# Point mutations in a minibinder against an inorganic pyrophosphatase

Target, an inorganic pyrophosphatase from the Terrabacteria group: MQFDVTIEIPRGSGNKYEVDHTTGRIRLDRAVFTSMVFPQDYGSIDNTLDDDGDPLVLLPCPTFPGVVIDVRPVGMLRMVDENGGDDKILTVPANDDRFAAVQDIGDVPKHTLAEIEHFFAHYKELEHGKHVTTNGWADRTAAEAAIRSAQEAHTPHP

Starting design, a 63-residue minibinder: SSERKRARPQLYQAYFAMLEGGLAEMPAAERRRRLRAFVERFRGPIADPKVRRQMQFLFAKLQ

Modelled complex:
Amino acid sequence: MQFDVTIEIPRGSGNKYEVDHTTGRIRLDRAVFTSMVFPQDYGSIDNTLDDDGDPLVLLPCPTFPGVVIDVRPVGMLRMVDENGGDDKILTVPANDDRFAAVQDIGDVPKHTLAEIEHFFAHYKELEHGKHVTTNGWADRTAAEAAIRSAQEAHTPHP
Amino acid sequence: SSERKRARPQLYQAYFAMLEGGLAEMPAAERRRRLRAFVERFRGPIADPKVRRQMQFLFAKLQ
Repeated sequence: MQFDVTIEIPRGSGNKYEVDHTTGRIRLDRAVFTSMVFPQDYGSIDNTLDDDGDPLVLLPCPTFPGVVIDVRPVGMLRMVDENGGDDKILTVPANDDRFAAVQDIGDVPKHTLAEIEHFFAHYKELEHGKHVTTNGWADRTAAEAAIRSAQEAHTPHP
Repeated sequence: SSERKRARPQLYQAYFAMLEGGLAEMPAAERRRRLRAFVERFRGPIADPKVRRQMQFLFAKLQ
């Protein structure tokens, strides 16, 4: 399974950027209310509605808002926020030899997974009315099933 | 990102409002009473297997 991700927020950013779907431009949503920064590049999957499955992309270097990358999933962080399910898909570049050994969640360093989970568990903690509870990591099979479900549920028909 | 657009109806907001009101710090009997009332109130949404799994996870964190 491979798909395009539009990067919205680069690793190291203290700002939450998002694509303004009306104009196609990058909008500042808000600065993160803590000193934390995004631990990996973060974005959206093309052709899905806004259910669970916003992607994180493991990369050698951070990118910038608007970059499109072809990726493949390797796992999923299960989480719920004040608006419902908010799972995150962990991905790698689809055809980069540096990531060839990363095929499933067990191939990702445990500390990398812990840093990502810790970030999402806490980055909204100082915001009024914002809440996140995480439920650990699921494997590539679960991530692929979640992506397929989101794509099938939102396929338009003429 | 679209996390703000995918709000489930009032279920998740009501749950986190209970946490802000001290649900986790209540005596266990009172906490169970409030969770039972919550499940009764949101029985329809909780019938969804994905929502049910998420609620089971959230409830386990209170123990």

The site centers on two target strands, Arg78 to Asp81 and His131 to Asn135, together with the Glu82 to Gly85 loop and nearby Asp52. In the starting design, binder helix 1 lays Tyr12, Phe16 and Glu20 against this surface, while helix 3 contributes Lys50, Gln54, Phe57, Leu58 and Lys61. The binder's N-terminal end makes further, mostly polar contacts.

All structures and binding outcomes here are predicted, and none is measured. Each step mutates one binder residue in the reference, the best design up to that point.

## 1. Arg53 to Trp

With Arg53 changed to Trp in helix 3, the design is less likely to bind, by the model. The arginine sits near target Arg78, so its replacement removes a like-charge pairing, yet the variant has no reliable pose. A bulky ring may cost more here than the repulsion does. The starting design remains the reference.

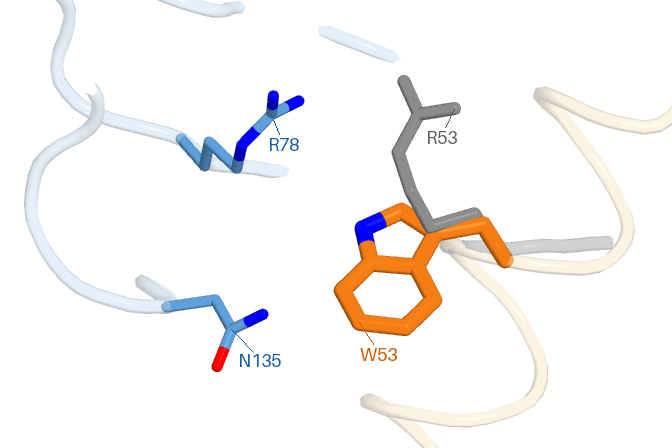
Arg53 to Trp near target Arg78 and Asn135, with the old side chain in gray, the new one in orange and target residues in blue. Only one of the repeated predictions is pictured each time, with dashes for its possible hydrogen bonds; the text goes by what most predictions agree on, which may be fewer bonds.

## 2. Leu58 to Phe

Mutating Leu58 to Phe lowers the predicted likelihood of binding. Leucine packs from helix 3 against target Thr133, whereas the phenylalanine variant cannot be placed with confidence. The rigid ring possibly fits this space poorly, and Leu58 stays.

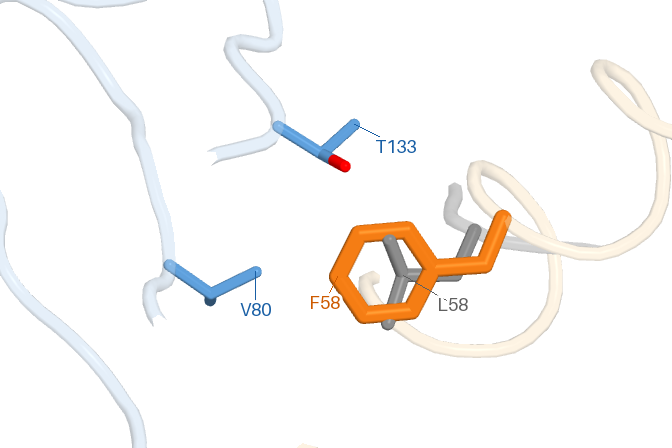
Leu58 to Phe beside target Val80 and Thr133.

## 3. Phe16 to Tyr

Phe16 to Tyr, in helix 1, makes binding more likely by the model. The ring still rests on target Asp81, Glu82 and His131, and the tyrosine adds a hydrogen bond to Thr133. Binder Gln13 also gains a hydrogen bond to target Asn83. Adding a polar bond without giving up aromatic packing plausibly explains the gain, and this variant becomes the reference.

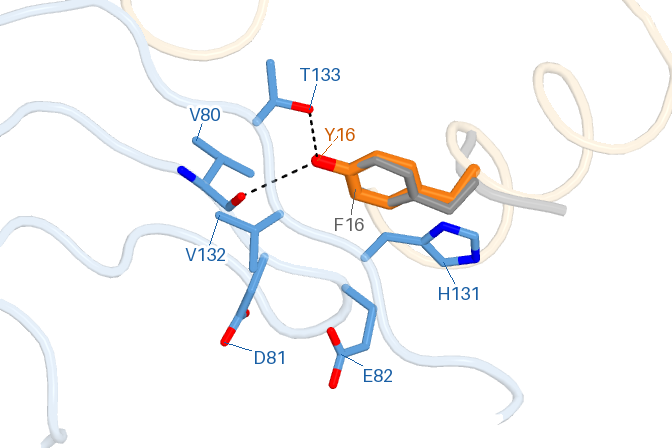
Phe16 to Tyr among target Asp81, Glu82, His131 and Thr133.

## 4. Phe57 to Val

The model rates Phe57 to Val as less likely to bind. In helix 3, phenylalanine covers target Met79, Val80, Thr133 and Asn135, but valine no longer reaches Met79. Binder Gln54 picks up contact with target Gly85, while Gln13 loses its bond to Asn83. The smaller side chain probably covers the strands too thinly, and the mutation is dropped.

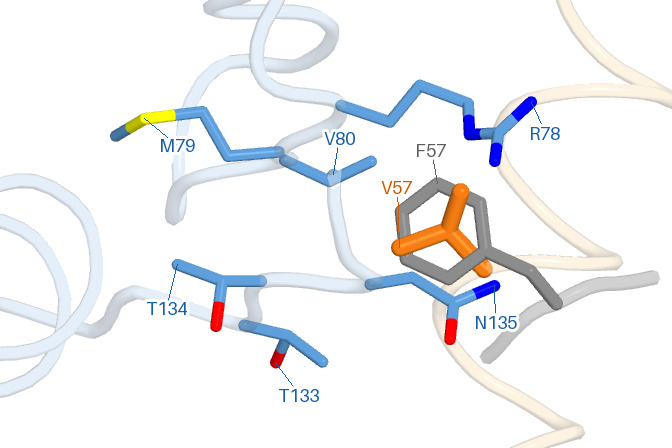
Phe57 to Val over target Met79, Val80, Thr133 and Asn135.

## 5. Gly21 to Glu

Changing Gly21 to Glu leaves the predicted likelihood of binding about the same. Neither residue at this helix 1 position touches the target consistently. Elsewhere, binder Arg8 gains a salt bridge to target Asp51, and binder Lys61 loses a hydrogen bond to the backbone of target Thr134. The reference keeps Gly21.

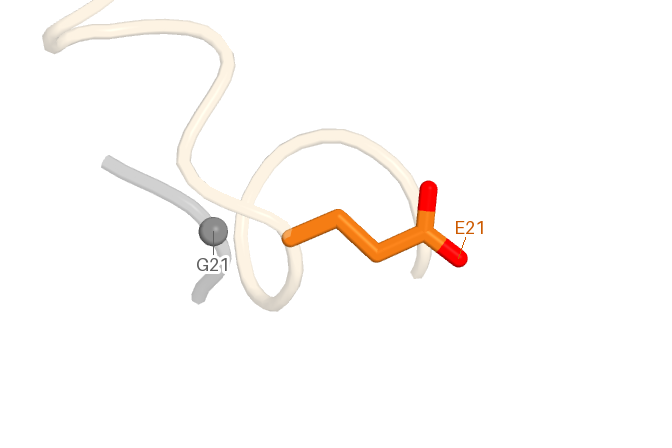
Gly21 to Glu, with no target residue close enough to be drawn.

## 6. Gln54 to Ile

Gln54 to Ile gives a design that is less likely to bind, according to the model. Glutamine lies against target Val80 from helix 3. Isoleucine might seem a natural partner for valine, but no dependable pose emerges. Its branched shape or lack of a polar tip may be responsible. The reference is unchanged.

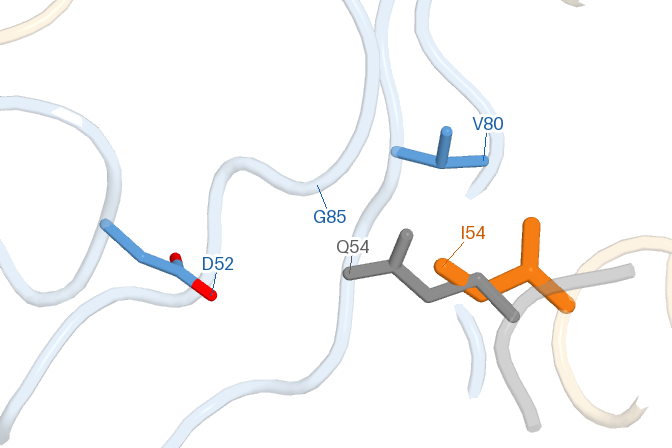
Gln54 to Ile near target Asp52, Val80 and Gly85.

## 7. Phe57 to Trp

Replacing Phe57 with Trp raises the modelled likelihood of binding. Tryptophan keeps the contacts with target Met79, Val80, Thr133 and Asn135 and extends to Thr134. Set beside the valine result, this suggests that the paired strands favor a broad, flat side chain. Trp57 joins Tyr16 in the reference.

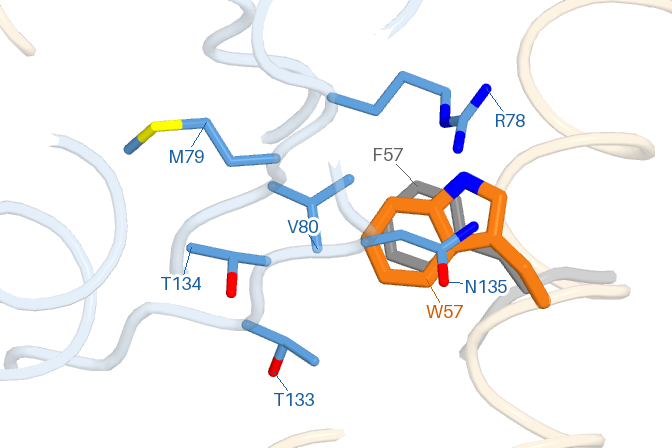
Phe57 to Trp across target Met79, Val80, Thr133, Thr134 and Asn135.

## 8. Tyr12 to Asn

After Tyr12 is mutated to Asn, binding is far less likely by the model. The tyrosine in helix 1 lies along target Val80, Glu82, Asn83 and Gly84, and the variant's position is uncertain. Asparagine is probably too small to replace the ring's packing against this loop. Tyr12 is retained.

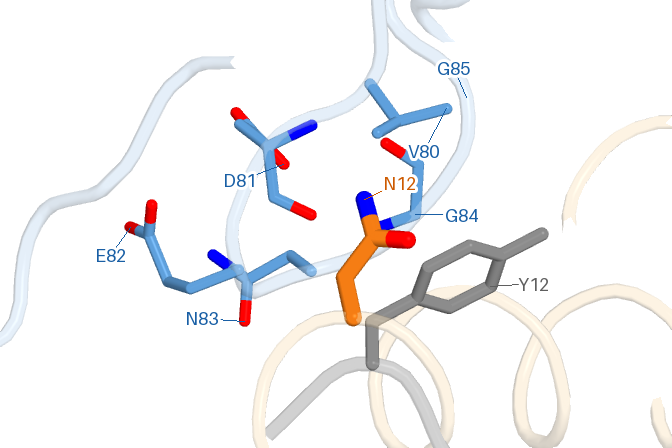
Tyr12 to Asn, laid onto the earlier design's pose, beside target Val80, Glu82, Asn83 and Gly84.

## 9. Leu58 to Ile

Leu58 to Ile sharply reduces the predicted chance of binding. Leucine now touches both Val80 and Thr133 of the target, while its isomer yields no trustworthy complex. Because the two are alike in size and hydrophobicity, shape is the likely issue: isoleucine branches closer to the backbone. Leucine stays.

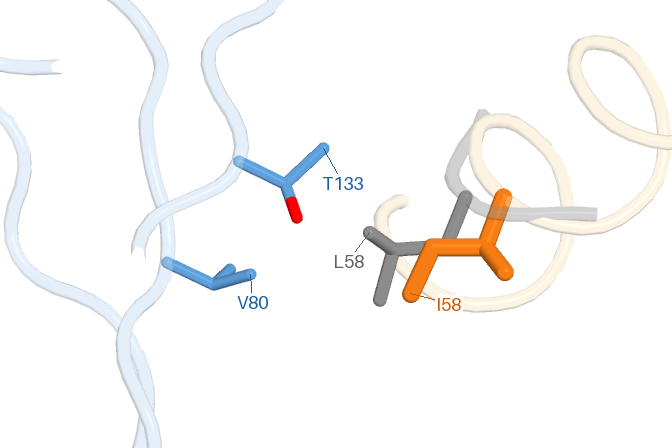
Leu58 to Ile, laid onto the earlier design's pose, facing target Val80 and Thr133.

## 10. Tyr16 to Arg

The Tyr16 to Arg variant is far less likely to bind in the model. Tyrosine packs against target Asp81, Glu82 and His131 and hydrogen-bonds to Thr133. Arginine could in principle pair with the acidic residues, but it produces no convincing pose. Ring packing appears to matter more than opposite charge, and Tyr16 is kept.

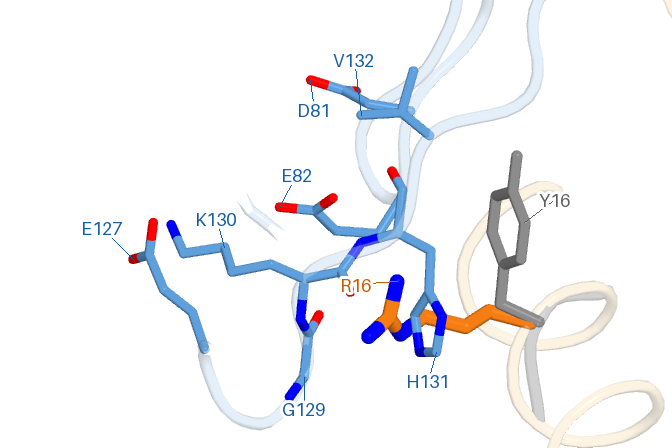
Tyr16 to Arg, laid onto the earlier design's pose, near target Asp81, Glu82 and His131.

## 11. Leu58 to His

With Leu58 mutated to His, the model finds binding much less likely. Leucine's fit against target Val80 and Thr133 gives way to an uncertain placement. A polar ring is presumably a poor match for their methyl groups, and the phenylalanine and isoleucine results also point to a need for leucine's shape. The reference stands.

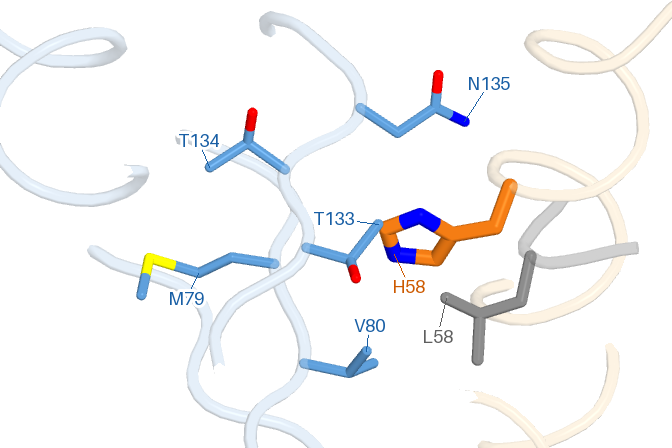
Leu58 to His near target Val80 and Thr133.

## 12. Ala7 to Asp

Ala7 to Asp, early in helix 1, makes predicted binding far less likely. Alanine only grazes target Asn83 and Gly84, so its contacts do little to explain why the variant lacks a reliable pose. Repulsion from the acidic target surface or a less stable helix are possibilities. Ala7 remains.

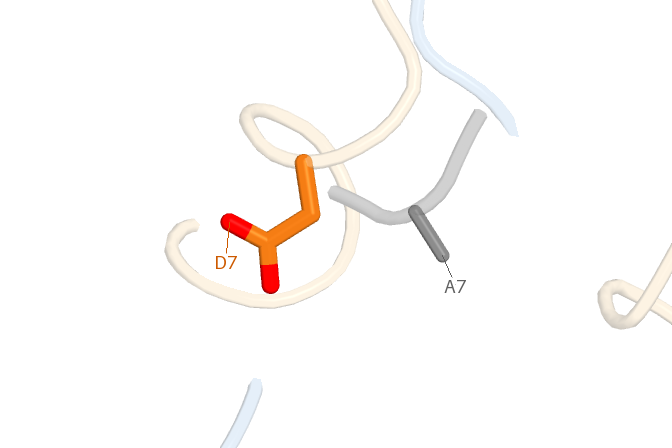
Ala7 to Asp, laid onto the earlier design's pose, with no target residue close enough to be drawn.

## 13. Tyr16 to Phe

Returning Tyr16 to Phe, now alongside Trp57, leaves the design less likely to bind by the model. Phenylalanine keeps target Asp81, Glu82 and His131 and also packs against Val80, Val132 and Thr133. However, the hydrogen bond to Thr133 disappears, as does the one from binder Gln13 to target Asn83. Wider packing apparently does not replace these bonds, so tyrosine stays.

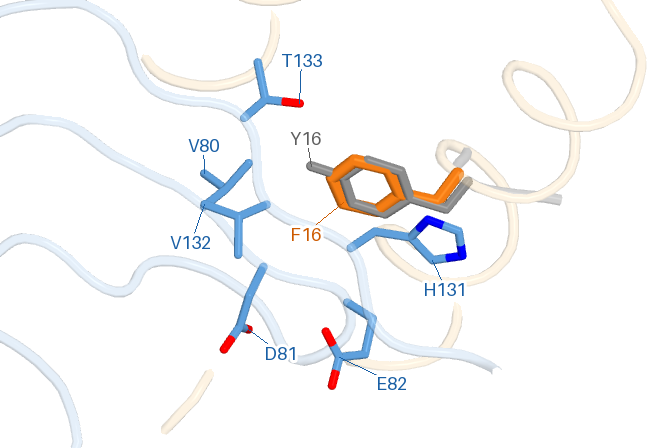
Tyr16 to Phe among target Val80, Asp81, Glu82, His131, Val132 and Thr133.

## 14. Tyr12 to Glu

Binding becomes far less likely, by the model, when Tyr12 is changed to Glu. The ring that covers target Val80, Glu82, Asn83 and Gly84 is gone, and no credible pose is found. Negative charge near target Glu82 may contribute, but neutral asparagine also fares badly, making loss of the ring the simpler explanation. The mutation is discarded.

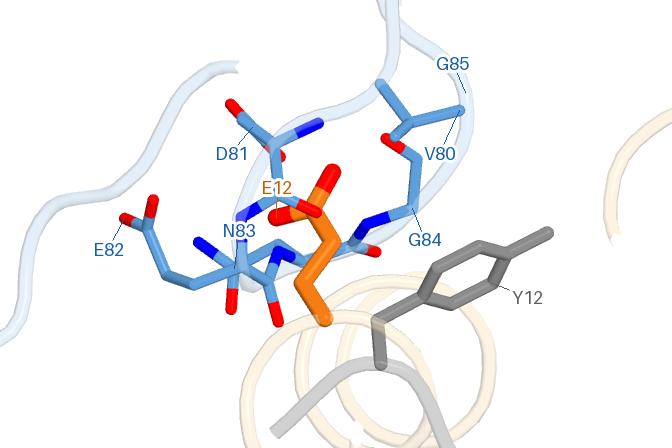
Tyr12 to Glu, laid onto the earlier design's pose, beside target Val80, Glu82, Asn83 and Gly84.

## 15. Trp57 to Arg

Trp57 to Arg causes a large drop in the modelled likelihood of binding. Tryptophan spans target Met79, Val80 and Thr133 to Asn135, whereas the arginine variant has no well-defined placement. A flexible, charged chain probably cannot cover the strands as the ring does, and target Arg78 may repel it. Trp57 is retained.

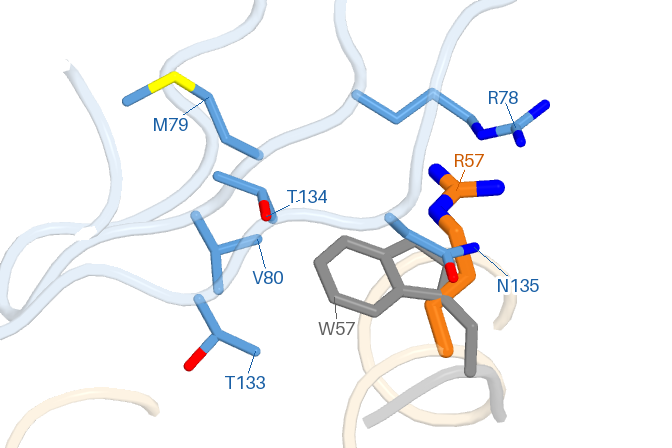
Trp57 to Arg, laid onto the earlier design's pose, near target Arg78, Met79, Val80, Thr133 and Asn135.

## 16. Pro9 to Lys

Mutating Pro9 to Lys in helix 1 makes the design more likely to bind, by the model. Proline only brushes target Glu82 and Asn83, while lysine settles against Asn83, and the binder's pose shifts. The gain could come from this contact, from removing a proline from the helix, or from the new pose. No salt bridge to Lys9 is seen. The variant becomes the reference.

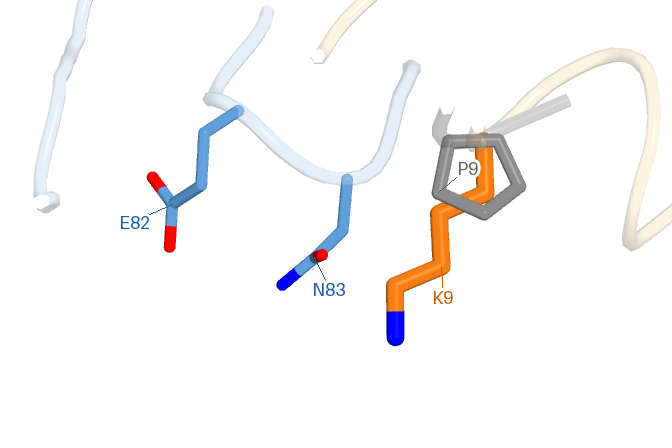
Pro9 to Lys beside target Glu82 and Asn83.

## 17. Gln54 to Asn

The model judges Gln54 to Asn more likely to bind. Both residues pack against target Val80, so the contacts do not explain the difference. Given the isoleucine result, a compact polar side chain may suit this position. Asn54 is carried forward.

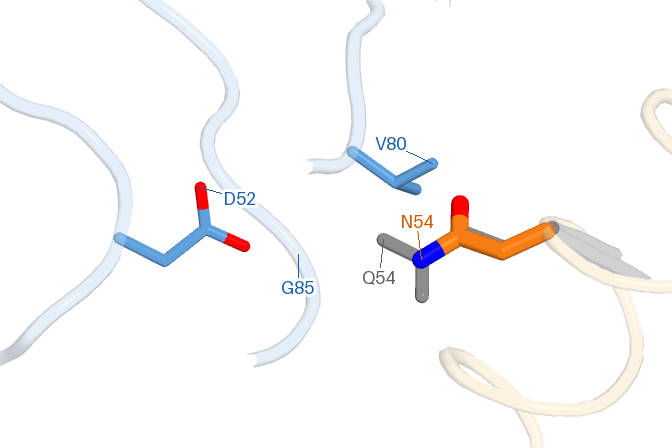
Gln54 to Asn near target Asp52, Val80 and Gly85.

## 18. Tyr16 to Phe

Tyr16 to Phe, with Lys9 and Asn54 now present, again lowers the predicted likelihood of binding. Tyrosine here hydrogen-bonds to both the side chain and the backbone of target Thr133. Phenylalanine keeps the packing on Asp81, Glu82 and His131 and adds Val80, but loses those bonds. Binder Lys61 also loses its hydrogen bond to target Asn135. The hydroxyl thus appears useful across several backgrounds, and Tyr16 stays.

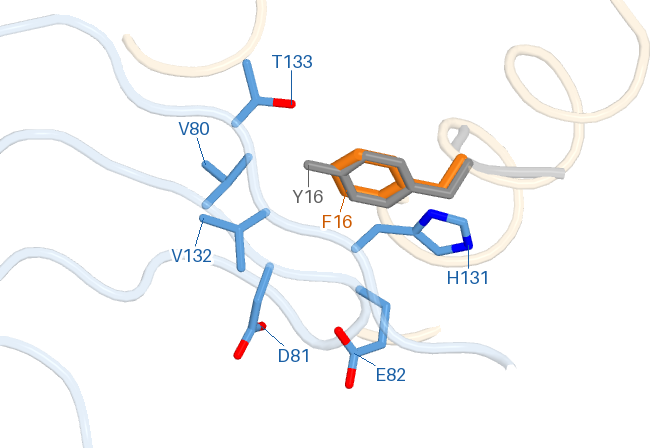
Tyr16 to Phe near target Val80, Asp81, Glu82, His131 and Thr133.

## 19. Trp57 to Gln

With Trp57 changed to Gln, the design is far less likely to bind, by the model. Glutamine touches only target Arg78 and Asn135, giving up Met79, Val80, Thr133 and Thr134. Binder Tyr16 gains a hydrogen bond to the backbone of target Val80, but binder Arg53 comes close to the like-charged target Arg78. The backbone bond from binder Gln13 to target Glu82 is lost, as is the bond from binder Lys61 to target Asn135. The large ring seems to support neighboring contacts as well as its own, and the reference keeps it.

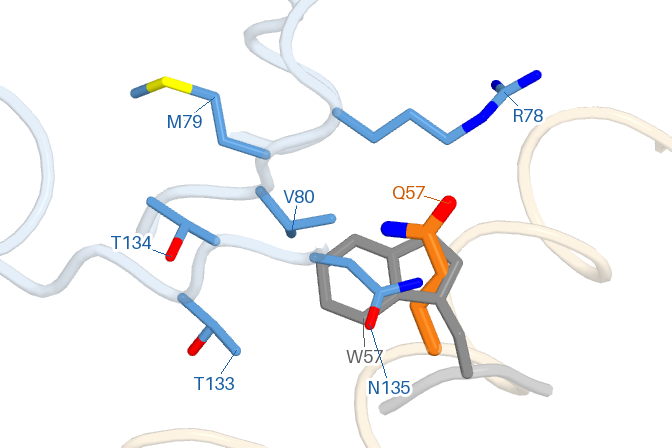
Trp57 to Gln over target Arg78, Met79, Val80, Thr133, Thr134 and Asn135.

## The final design

The best design overall is the reference from step 17, which carries Pro9 to Lys, Phe16 to Tyr, Gln54 to Asn and Phe57 to Trp. By the model, it is far more likely to bind than the starting design, and its interface is predicted with confidence.

Final sequence: SSERKRARKQLYQAYYAMLEGGLAEMPAAERRRRLRAFVERFRGPIADPKVRRNMQWLFAKLQ

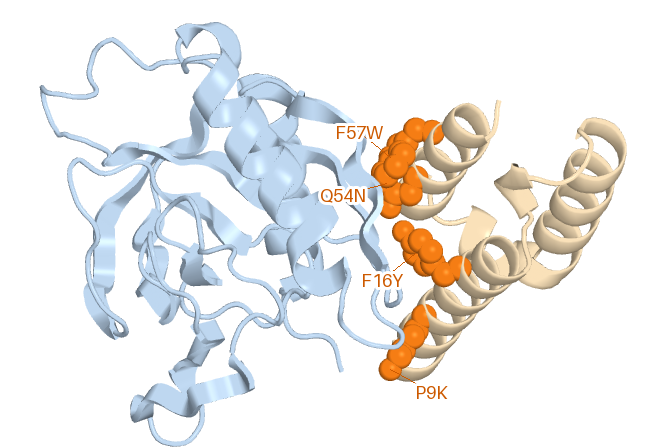
The final complex, with the target in pale blue, the binder in pale orange and the side chains that differ from the start as orange spheres.

## What the predictions favor at this site

The predictions favor aromatic side chains at binder positions 12, 16 and 57. Tyr12 covers target Val80 and the loop at Asn83 and Gly84. Tyr16 combines ring packing on Asp81, Glu82 and His131 with hydrogen bonding to Thr133, and consistently outranks phenylalanine. Trp57 spans both strands and does best among the residues tried there.

Around these rings, the model prefers leucine at 58 against target Val80 and Thr133, a short polar asparagine at 54, and lysine over proline at 9. The final interface also includes binder Gln13 with the backbone of target Glu82, Glu20 with His131, Lys50 in a salt bridge with Asp52, and Lys61 with Thr133 to Asn135. These four binder residues are never mutated, so their importance is untested.

The predictions argue against trading any of the three rings for a small, polar or charged side chain, even where opposite charges seem available. They also disfavor rings at 58, isoleucine at 54 or 58, tryptophan at 53 and aspartate at 7. Overall, the modelled site favors close shape matching around target Val80 and Thr133, supported by well-placed hydrogen bonds.